# Replacements in an antibody Fv against the copper chaperone PCu(A)C

The target was the copper chaperone PCu(A)C from Rhodocyclales.

Target sequence: MRRFTLATAAFFVAAAVYAADAKVGNLSIDDVWAKSGQVGPVPSAAFMEIKNKGTADKLISAHCDCAKSTELHNVKMIDGAMKMYKVDAMDIPADGELKLKSGSYHIMLIGLTRPLVSGETIPLKLKFEKAGEVTVDAKIKDKAAYMGH

Starting Fv, numbered sequentially along each chain: VH: DVQLQESGPSLVKPSQTLSLTCSVTGDSVSSGVWSWIRKFPGNRLEYMGYVNSVGETFYNPSLKSRISITRDTSKNQYYLDLNSVTTEDTATYYCANLDDSYWGQGTLVTVSA VL: DIVLTQSPATLSVTPGNSVSLSCRASQSIFSLLHWYQQKSHESPRLLIKFASTLESGIPSRFSGSGSGTDFTLSINSVETEDFGMYFCQQNAENLVTFGGGTKLEIK

Predicted structure:
Amino acid sequence: MRRFTLATAAFFVAAAVYAADAKVGNLSIDDVWAKSGQVGPVPSAAFMEIKNKGTADKLISAHCDCAKSTELHNVKMIDGAMKMYKVDAMDIPADGELKLKSGSYHIMLIGLTRPLVSGETIPLKLKFEKAGEVTVDAKIKDKAAYMGH
Amino acid sequence: DVQLQESGPSLVKPSQTLSLTCSVTGDSVSSGVWSWIRKFPGNRLEYMGYVNSVGETFYNPSLKSRISITRDTSKNQYYLDLNSVTTEDTATYYCANLDDSYWGQGTLVTVSA
Amino acid sequence: DIVLTQSPATLSVTPGNSVSLSCRASQSIFSLLHWYQQKSHESPRLLIKFASTLESGIPSRFSGSGSGTDFTLSINSVETEDFGMYFCQQNAENLVTFGGGTKLEIK
Repeated sequence: MRRFTLATAAFFVAAAVYAADAKVGNLSIDDVWAKSGQVGPVPSAAFMEIKNKGTADKLISAHCDCAKSTELHNVKMIDGAMKMYKVDAMDIPADGELKLKSGSYHIMLIGLTRPLVSGETIPLKLKFEKAGEVTVDAKIKDKAAYMGH
Repeated sequence: DVQLQESGPSLVKPSQTLSLTCSVTGDSVSSGVWSWIRKFPGNRLEYMGYVNSVGETFYNPSLKSRISITRDTSKNQYYLDLNSVTTEDTATYYCANLDDSYWGQGTLVTVSA
Repeated sequence: DIVLTQSPATLSVTPGNSVSLSCRASQSIFSLLHWYQQKSHESPRLLIKFASTLESGIPSRFSGSGSGTDFTLSINSVETEDFGMYFCQQNAENLVTFGGGTKLEIK
């Protein structure tokens, strides 16, 4: 006479929840950072990942009180050389992503109004064509960044 | 509209201090980077240095012992002092904000005995 | 110091023809290179920023290209108002430097 004891264990499935730095509409904005810099002639740049679970959207502008102006830029390989150029907007595909990273899409911070000190944060206001505006905190880092320029 | 205008002497004697003023209208010297640049006879441009929004300065190492750039935010002006000038300092001097591409009209300073 | 070497020093051209001006950096400045025009008794005028971006109000016959160390300013169908000095400038470091200039003159 052998008894099989079935132990019913209640398994709590802990879904790994990775909070985005910010959410706006169907957009999740992660890994927001900016290159450290001094108030001087050398521009700085900001970077991030944007994931989209909705219809296509566009990043159309950025603003930071830390700079006199911002520009949206991309880098393209032309005849074996990297070429940076200004863009009017950055496409965010439906159910896709946009990565701003060294050597690719980035936000230029032109004419810094204050030092960008590693370890601190600065607010970046982002404007999307559909999702609207959101402010994200960019972590300042000493990373070398190839801005395609 | 932003305007930058240089003022100061057009003739300075060797060993004296060359002092120039840049008067800024339409923007504030308390924001941004404010530079001095000179053009020698023969069209060579030399960046001399800047003063920034927090009062920090940068000087061309070739001029570091002789140059001072300062500002007065209440007058919305910034200044160049170049000590111990020689005839090699004869040039057209420009004040400029390179980020916004604003240049003064330039002022010719002749260093002559 | 980042040295910018411009060539040729003088370029003679008949209006209507096209020209290219060269600027070479002693080390990579990525695309942090800008082109200026300076006519006699005038202040420098920005033409191209960040190697290839045309400044507002500048005629489309001006264009810029290059990255790293080798940069080109092109003028398609030169007009009489284009004669003067052309300078490249870099801001990859706090010590901003300028090229020696190219004089564009009528042939």

All structures and effects on binding were computed predictions, not measurements.

1. In the variant with heavy N52I, light S31N and light A92I, predicted recognition of the target was poorer than in the starting design, which remained the template. Heavy N52 had rested against target V39 and hydrogen-bonded to its backbone, while light S31 met target M84 and light A92 grazed target V42. The candidate could not be placed reliably. An isoleucine side chain cannot hydrogen-bond, which may have contributed.

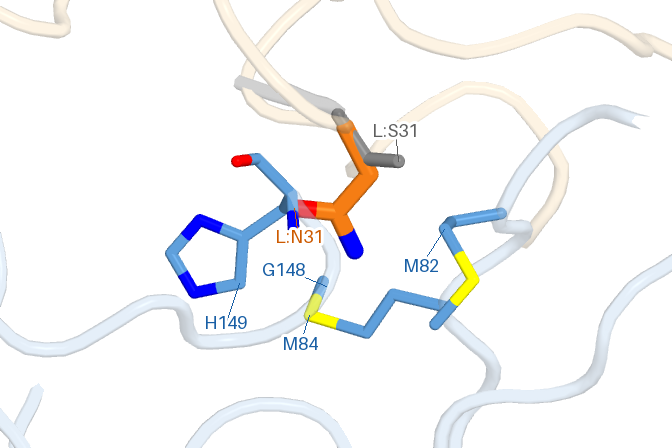
Light S31N laid onto the template's pose near target M82, M84, G148 and H149, with the old side chain gray, the new one orange and target residues blue. Each close-up shows one of several predicted models, with close polar atoms joined by dashes; the text goes by what most predictions agree on, which may be fewer bonds.

2. The predicted effect of heavy Y50W on binding was about neutral, and the template was kept. Both rings lay against target G40 and P41, but tryptophan lacked tyrosine's hydrogen bond to the backbone of target V39. Aromatic packing therefore seemed to matter more here than that bond.

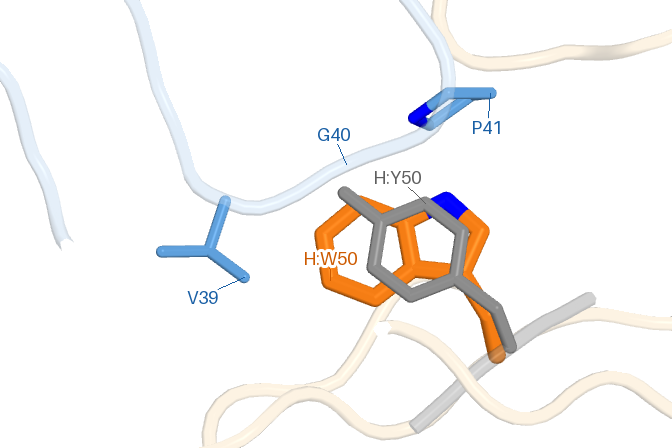
Heavy Y50W beside target V39, G40 and P41.

3. Once the binder acquired light S31A, A92E and V96L, the modelled complex was more stable, and this candidate became the template. Each position kept its partner: light 31 against target M84, light 96 against target P41, and light 92 just reaching target V42. Elsewhere, heavy S53 lost its hydrogen bond to the backbone of target T113, and light N91 its packing against target P41. These contacts did not explain the gain.

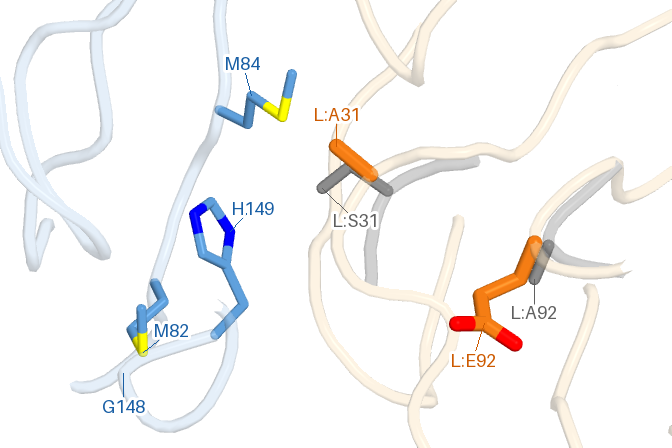
Light S31A and A92E, shown with target M82, M84, G148 and H149.

4. Heavy N52I with light F30S and A31R rendered the binder far less potent in predicted binding, and all were dropped. In the template, heavy N52 bonded to the backbone of target V39, light F30 brushed target Y146, and light A31 sat against target M84. No dependable pose emerged, so a lost hydrogen bond and crowding by arginine remained only possible causes.

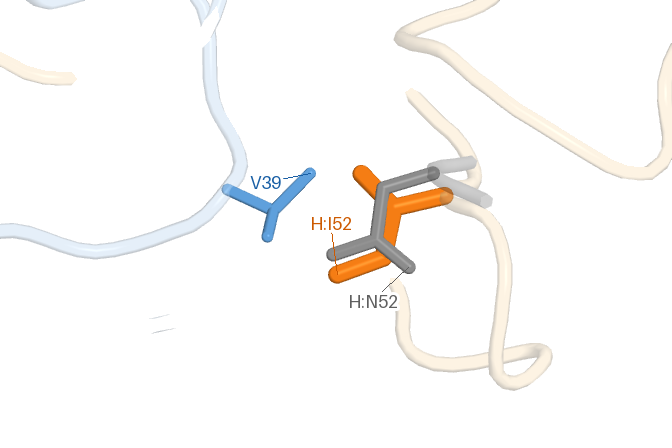
Heavy N52I laid onto the template's pose beside target V39.

5. The heavy V54L replacement enhanced predicted affinity and was carried into the template. Valine at this CDR-H2 position had made no lasting contact, whereas leucine lay against target P115. The longer side chain probably bridged the gap to the proline ring and buried more nonpolar surface.

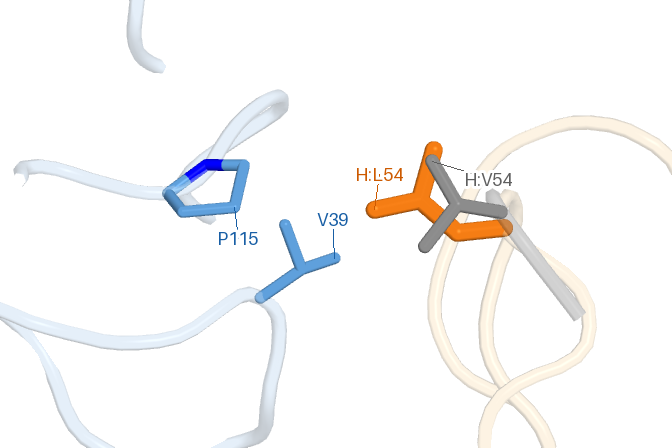
Heavy V54L with target V39 and P115.

6. The form with heavy N97E, heavy D99S and light S28I was predicted to grip the target about as tightly as the template, which was retained. Heavy 97 went from skimming target K68 to forming a salt bridge with it. Heavy 99 made only glancing contacts as either residue, and light 28 had no steady partner. In this combination, the added charge pair brought no evident benefit.

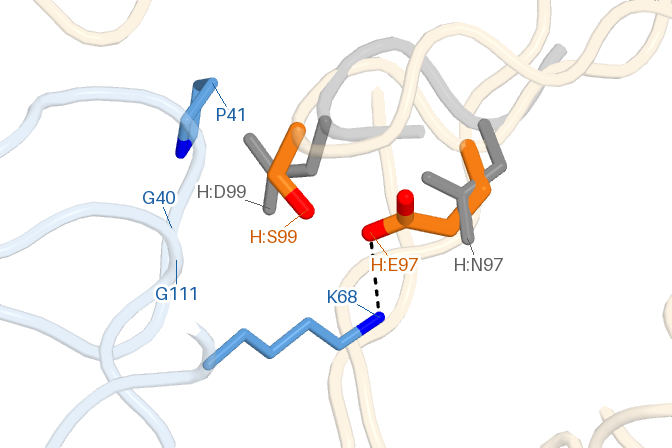
Heavy D99S and N97E with target G40, P41, K68 and G111.

7. In the variant with heavy V29I, heavy D99I and light E55V, computed recognition was better, and all three entered the template. Heavy D99 in CDR-H3 had only grazed target G40, P41 and G111, while isoleucine settled against the latter two. Neither heavy 29 nor light 55 made steady contact before or after. Trading a charge for a hydrocarbon beside uncharged loop residues was a plausible cause, though it was not tested alone.

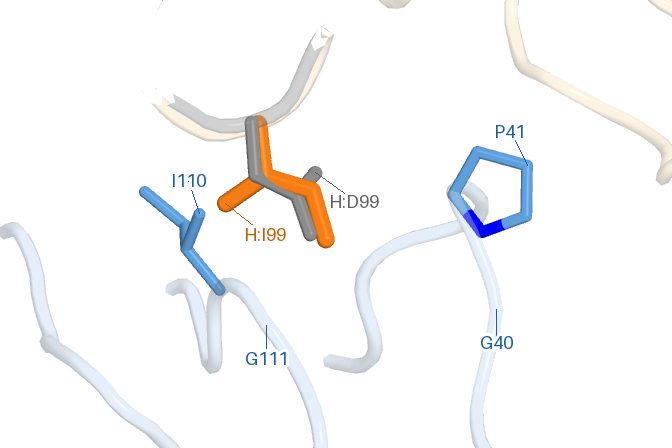
Heavy D99I with target G40, P41, I110 and G111.

8. The effect of light N91Y on modelled binding was detrimental, so the template kept asparagine. Tyrosine gave up the hydrogen bond to the backbone of target P41 and leaned on target P43 instead. Light S52 gained packing against target K83, and light G66 a backbone hydrogen bond with target M82. These additions apparently did not make up for the short amide's fit to the target loop.

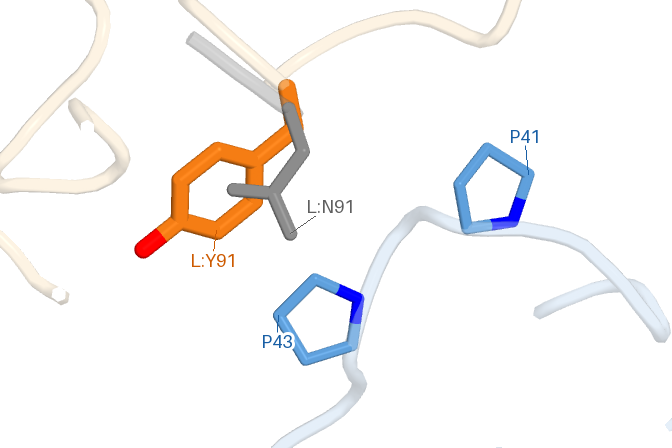
Light N91Y beside target P41 and P43.

9. With heavy I99N, light A31D and light N94S, the complex was expected to be less stable, and the candidate was set aside. Heavy 99 exchanged its packing for a hydrogen bond to the backbone of target G40. Light D31 stayed against target M84 and added a bond to target H73. Light 94 lost its bond to target Q38 and merely brushed target V42. The new polar contacts may not have repaid those losses or the cost of shedding water.

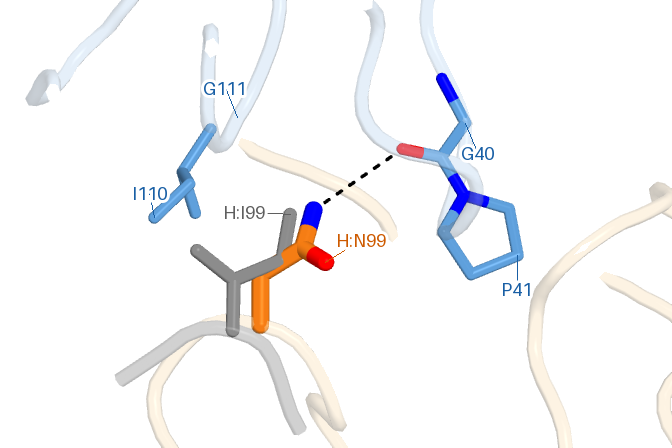
Heavy I99N with target G40, P41, I110 and G111.

10. Heavy V33W, heavy I99T and light N94W made the binder far less potent at binding in the prediction, and none was kept. In the template, heavy V33 lay against target V39 and G40, heavy I99 met target P41 and G111, and light N94 bonded to target Q38. The candidate's placement was too uncertain to assign contacts. Two tryptophans around the same target loop may have been too bulky.

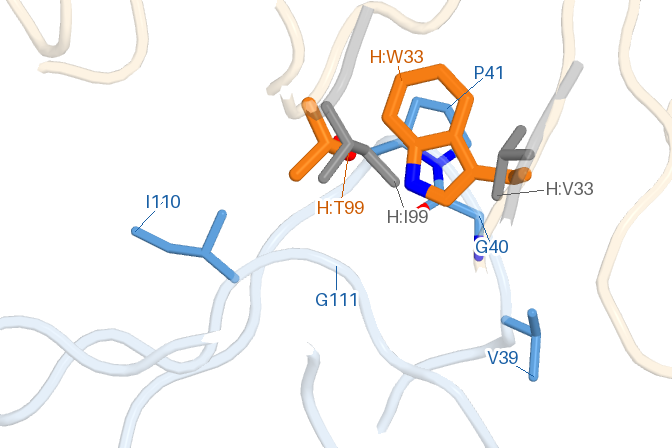
Heavy V33W and I99T with target V39, G40, P41, I110 and G111.

11. The heavy I99W, light E92A and light N94L replacements greatly reduced predicted affinity, leaving the template unchanged. Heavy W99 contacted target G111 and L112 and bonded to the backbone of target G40, but no longer pressed on target P41. Light L94 lost the bond to target Q38, light 92 still only grazed target V42, and light F30 gained packing against target Y146. The lost contacts, or strain from fitting tryptophan, may have outweighed the additions.

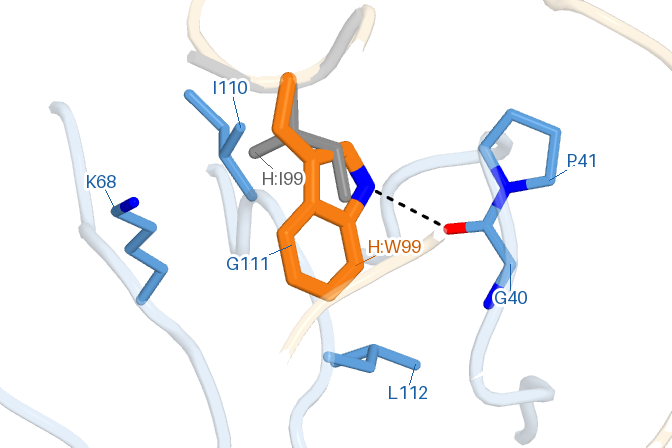
Heavy I99W with target G40, P41, K68, I110, G111 and L112.

12. The light F50W form gripped the target about as tightly in the model, and the template kept phenylalanine. Tryptophan preserved the contacts with target H73, M108 and I110 and extended to target P43 and M84, while light L32 lost its contact with target P43. The larger ring seemed partly to take over its neighbor's role.

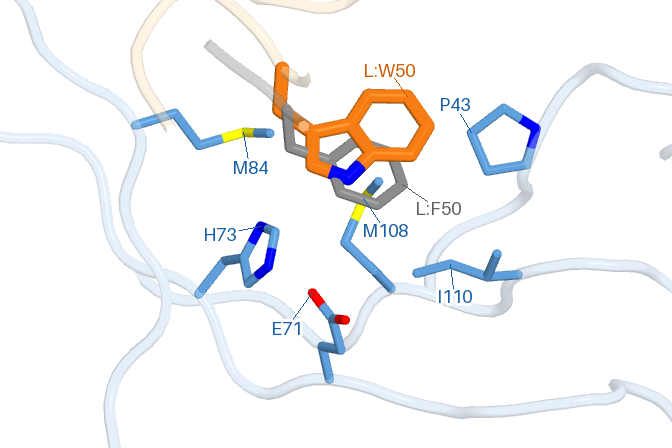
Light F50W among target P43, E71, H73, M84, M108 and I110.

13. In the variant with heavy S53Y, light A31L and light N94Y, predicted recognition was poorer, and the template stood. Heavy Y53 lay against target V39 and T113, which serine had hardly reached, and bonded to the latter's backbone. Light L31 touched target H73 as well as M84. Light Y94 replaced asparagine's bond to target Q38 with one to that residue's backbone, and covered target Q38, P41 and V42. The richer contacts did not account for the decline.

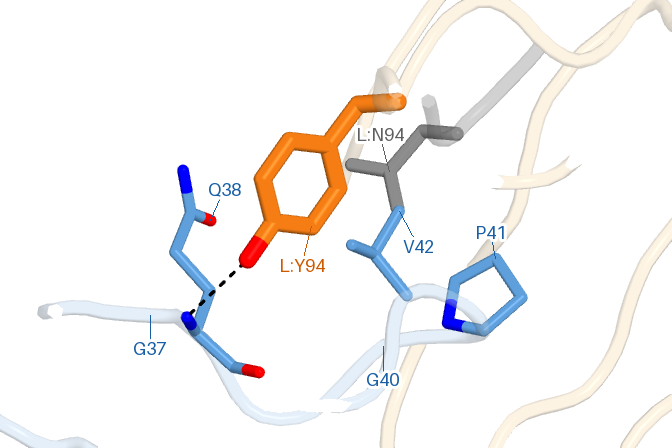
Light N94Y with target G37, Q38, G40, P41 and V42.

14. The computed effect of heavy I99P on binding was detrimental, so isoleucine stayed. Packing against target P41 and G111 gave way to faint contact with target P41 and I110, although heavy D27 gained a salt bridge with target K68. Proline probably filled the space less well and may also have constrained CDR-H3.

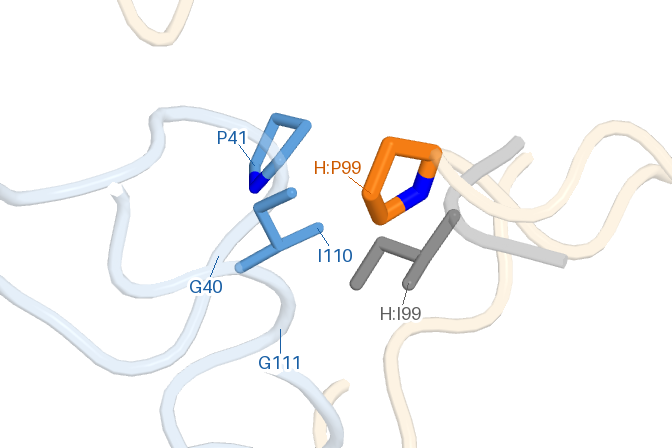
Heavy I99P with target G40, P41, I110 and G111.

15. When the binder acquired heavy I99P with light F30I and T53S, the predicted complex was less stable, and the template was retained. Proline again gave up isoleucine's packing, scarcely reaching target P41. Light 30 lost its contact with target H149, and light 53 remained at the fringe of target K86. The result was consistent with proline alone, leaving the light replacements' share unclear.

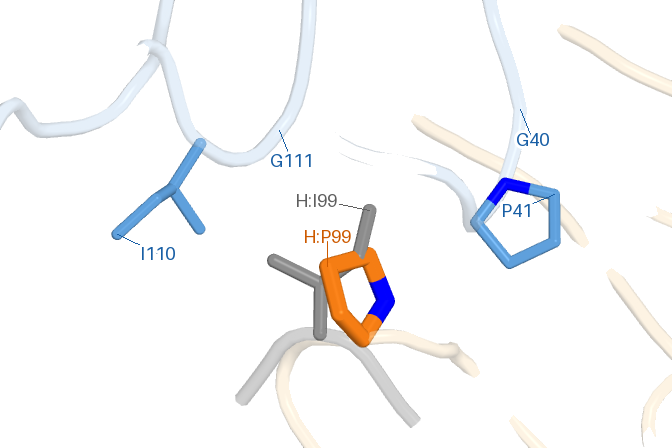
Heavy I99P in this candidate, near target G40, P41, I110 and G111.

16. Heavy S53Y alone rendered the binder less potent in modelled binding and was not adopted. As in candidate 13, tyrosine turned serine's marginal contacts with target V39 and T113 into packing and bonded to the backbone of target T113. The contacts gave no reason for the loss, but this replacement could have contributed to that earlier result.

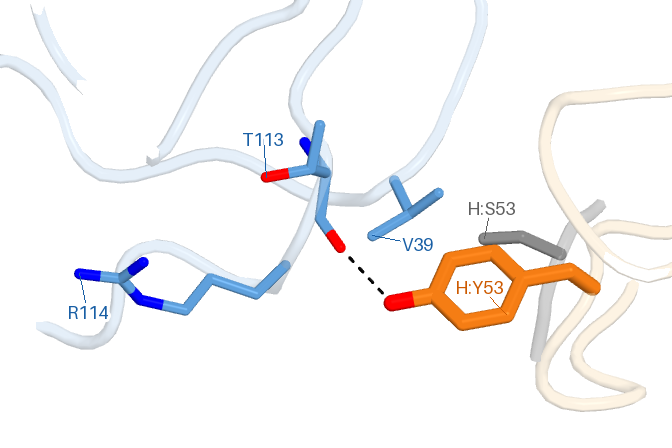
Heavy S53Y with target V39, T113 and R114.

The best design overall was candidate 7, predicted to bind far better than the start. It carried heavy V29I, V54L and D99I with light S31A, E55V, A92E and V96L.

Final sequence: VH: DVQLQESGPSLVKPSQTLSLTCSVTGDSISSGVWSWIRKFPGNRLEYMGYVNSLGETFYNPSLKSRISITRDTSKNQYYLDLNSVTTEDTATYYCANLIDSYWGQGTLVTVSA VL: DIVLTQSPATLSVTPGNSVSLSCRASQSIFALLHWYQQKSHESPRLLIKFASTLVSGIPSRFSGSGSGTDFTLSINSVETEDFGMYFCQQNEENLLTFGGGTKLEIK

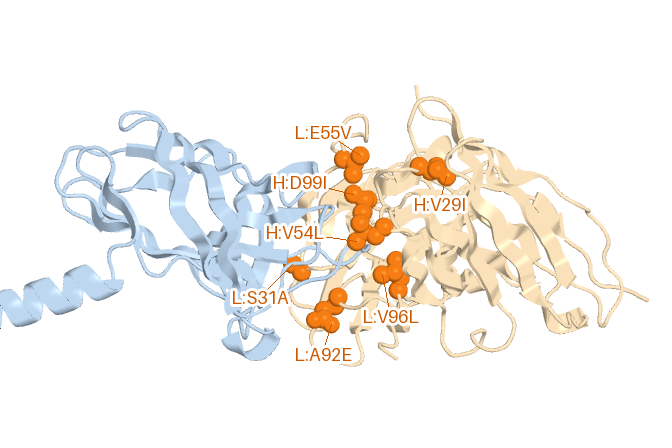
The whole final complex, with the target pale blue, the binder pale orange and side chains that differ from the start as orange spheres.

The predictions favored nonpolar packing and short polar side chains around the target loop from Q38 to P43. Heavy V33, an aromatic ring at heavy 50, and light L32 and L96 supplied packing. Heavy N52, light N91 and light N94 hydrogen-bonded to target V39, P41 and Q38, respectively. Medium aliphatic side chains suited heavy 54, where leucine reached target P115, and heavy 99, where isoleucine met target P41 and G111.

On the target's strands, the favored design placed an aromatic light 50 against H73, M108 and I110, and a small light 31 against M84. Light S52 and S67 bonded to the backbone of target M84 and M82. Salt bridges joined heavy D100 to target K68 and light K49 to target E71, though these last four binder positions were never varied.

The predictions disfavored proline at heavy 99 and tyrosine at heavy 53 or light 91, each tested alone. Combined replacements argued less directly against removing heavy N52 or light N94, enlarging heavy 33 or light 31, and making heavy 99 polar or very bulky. Added contacts alone were a poor guide to predicted affinity.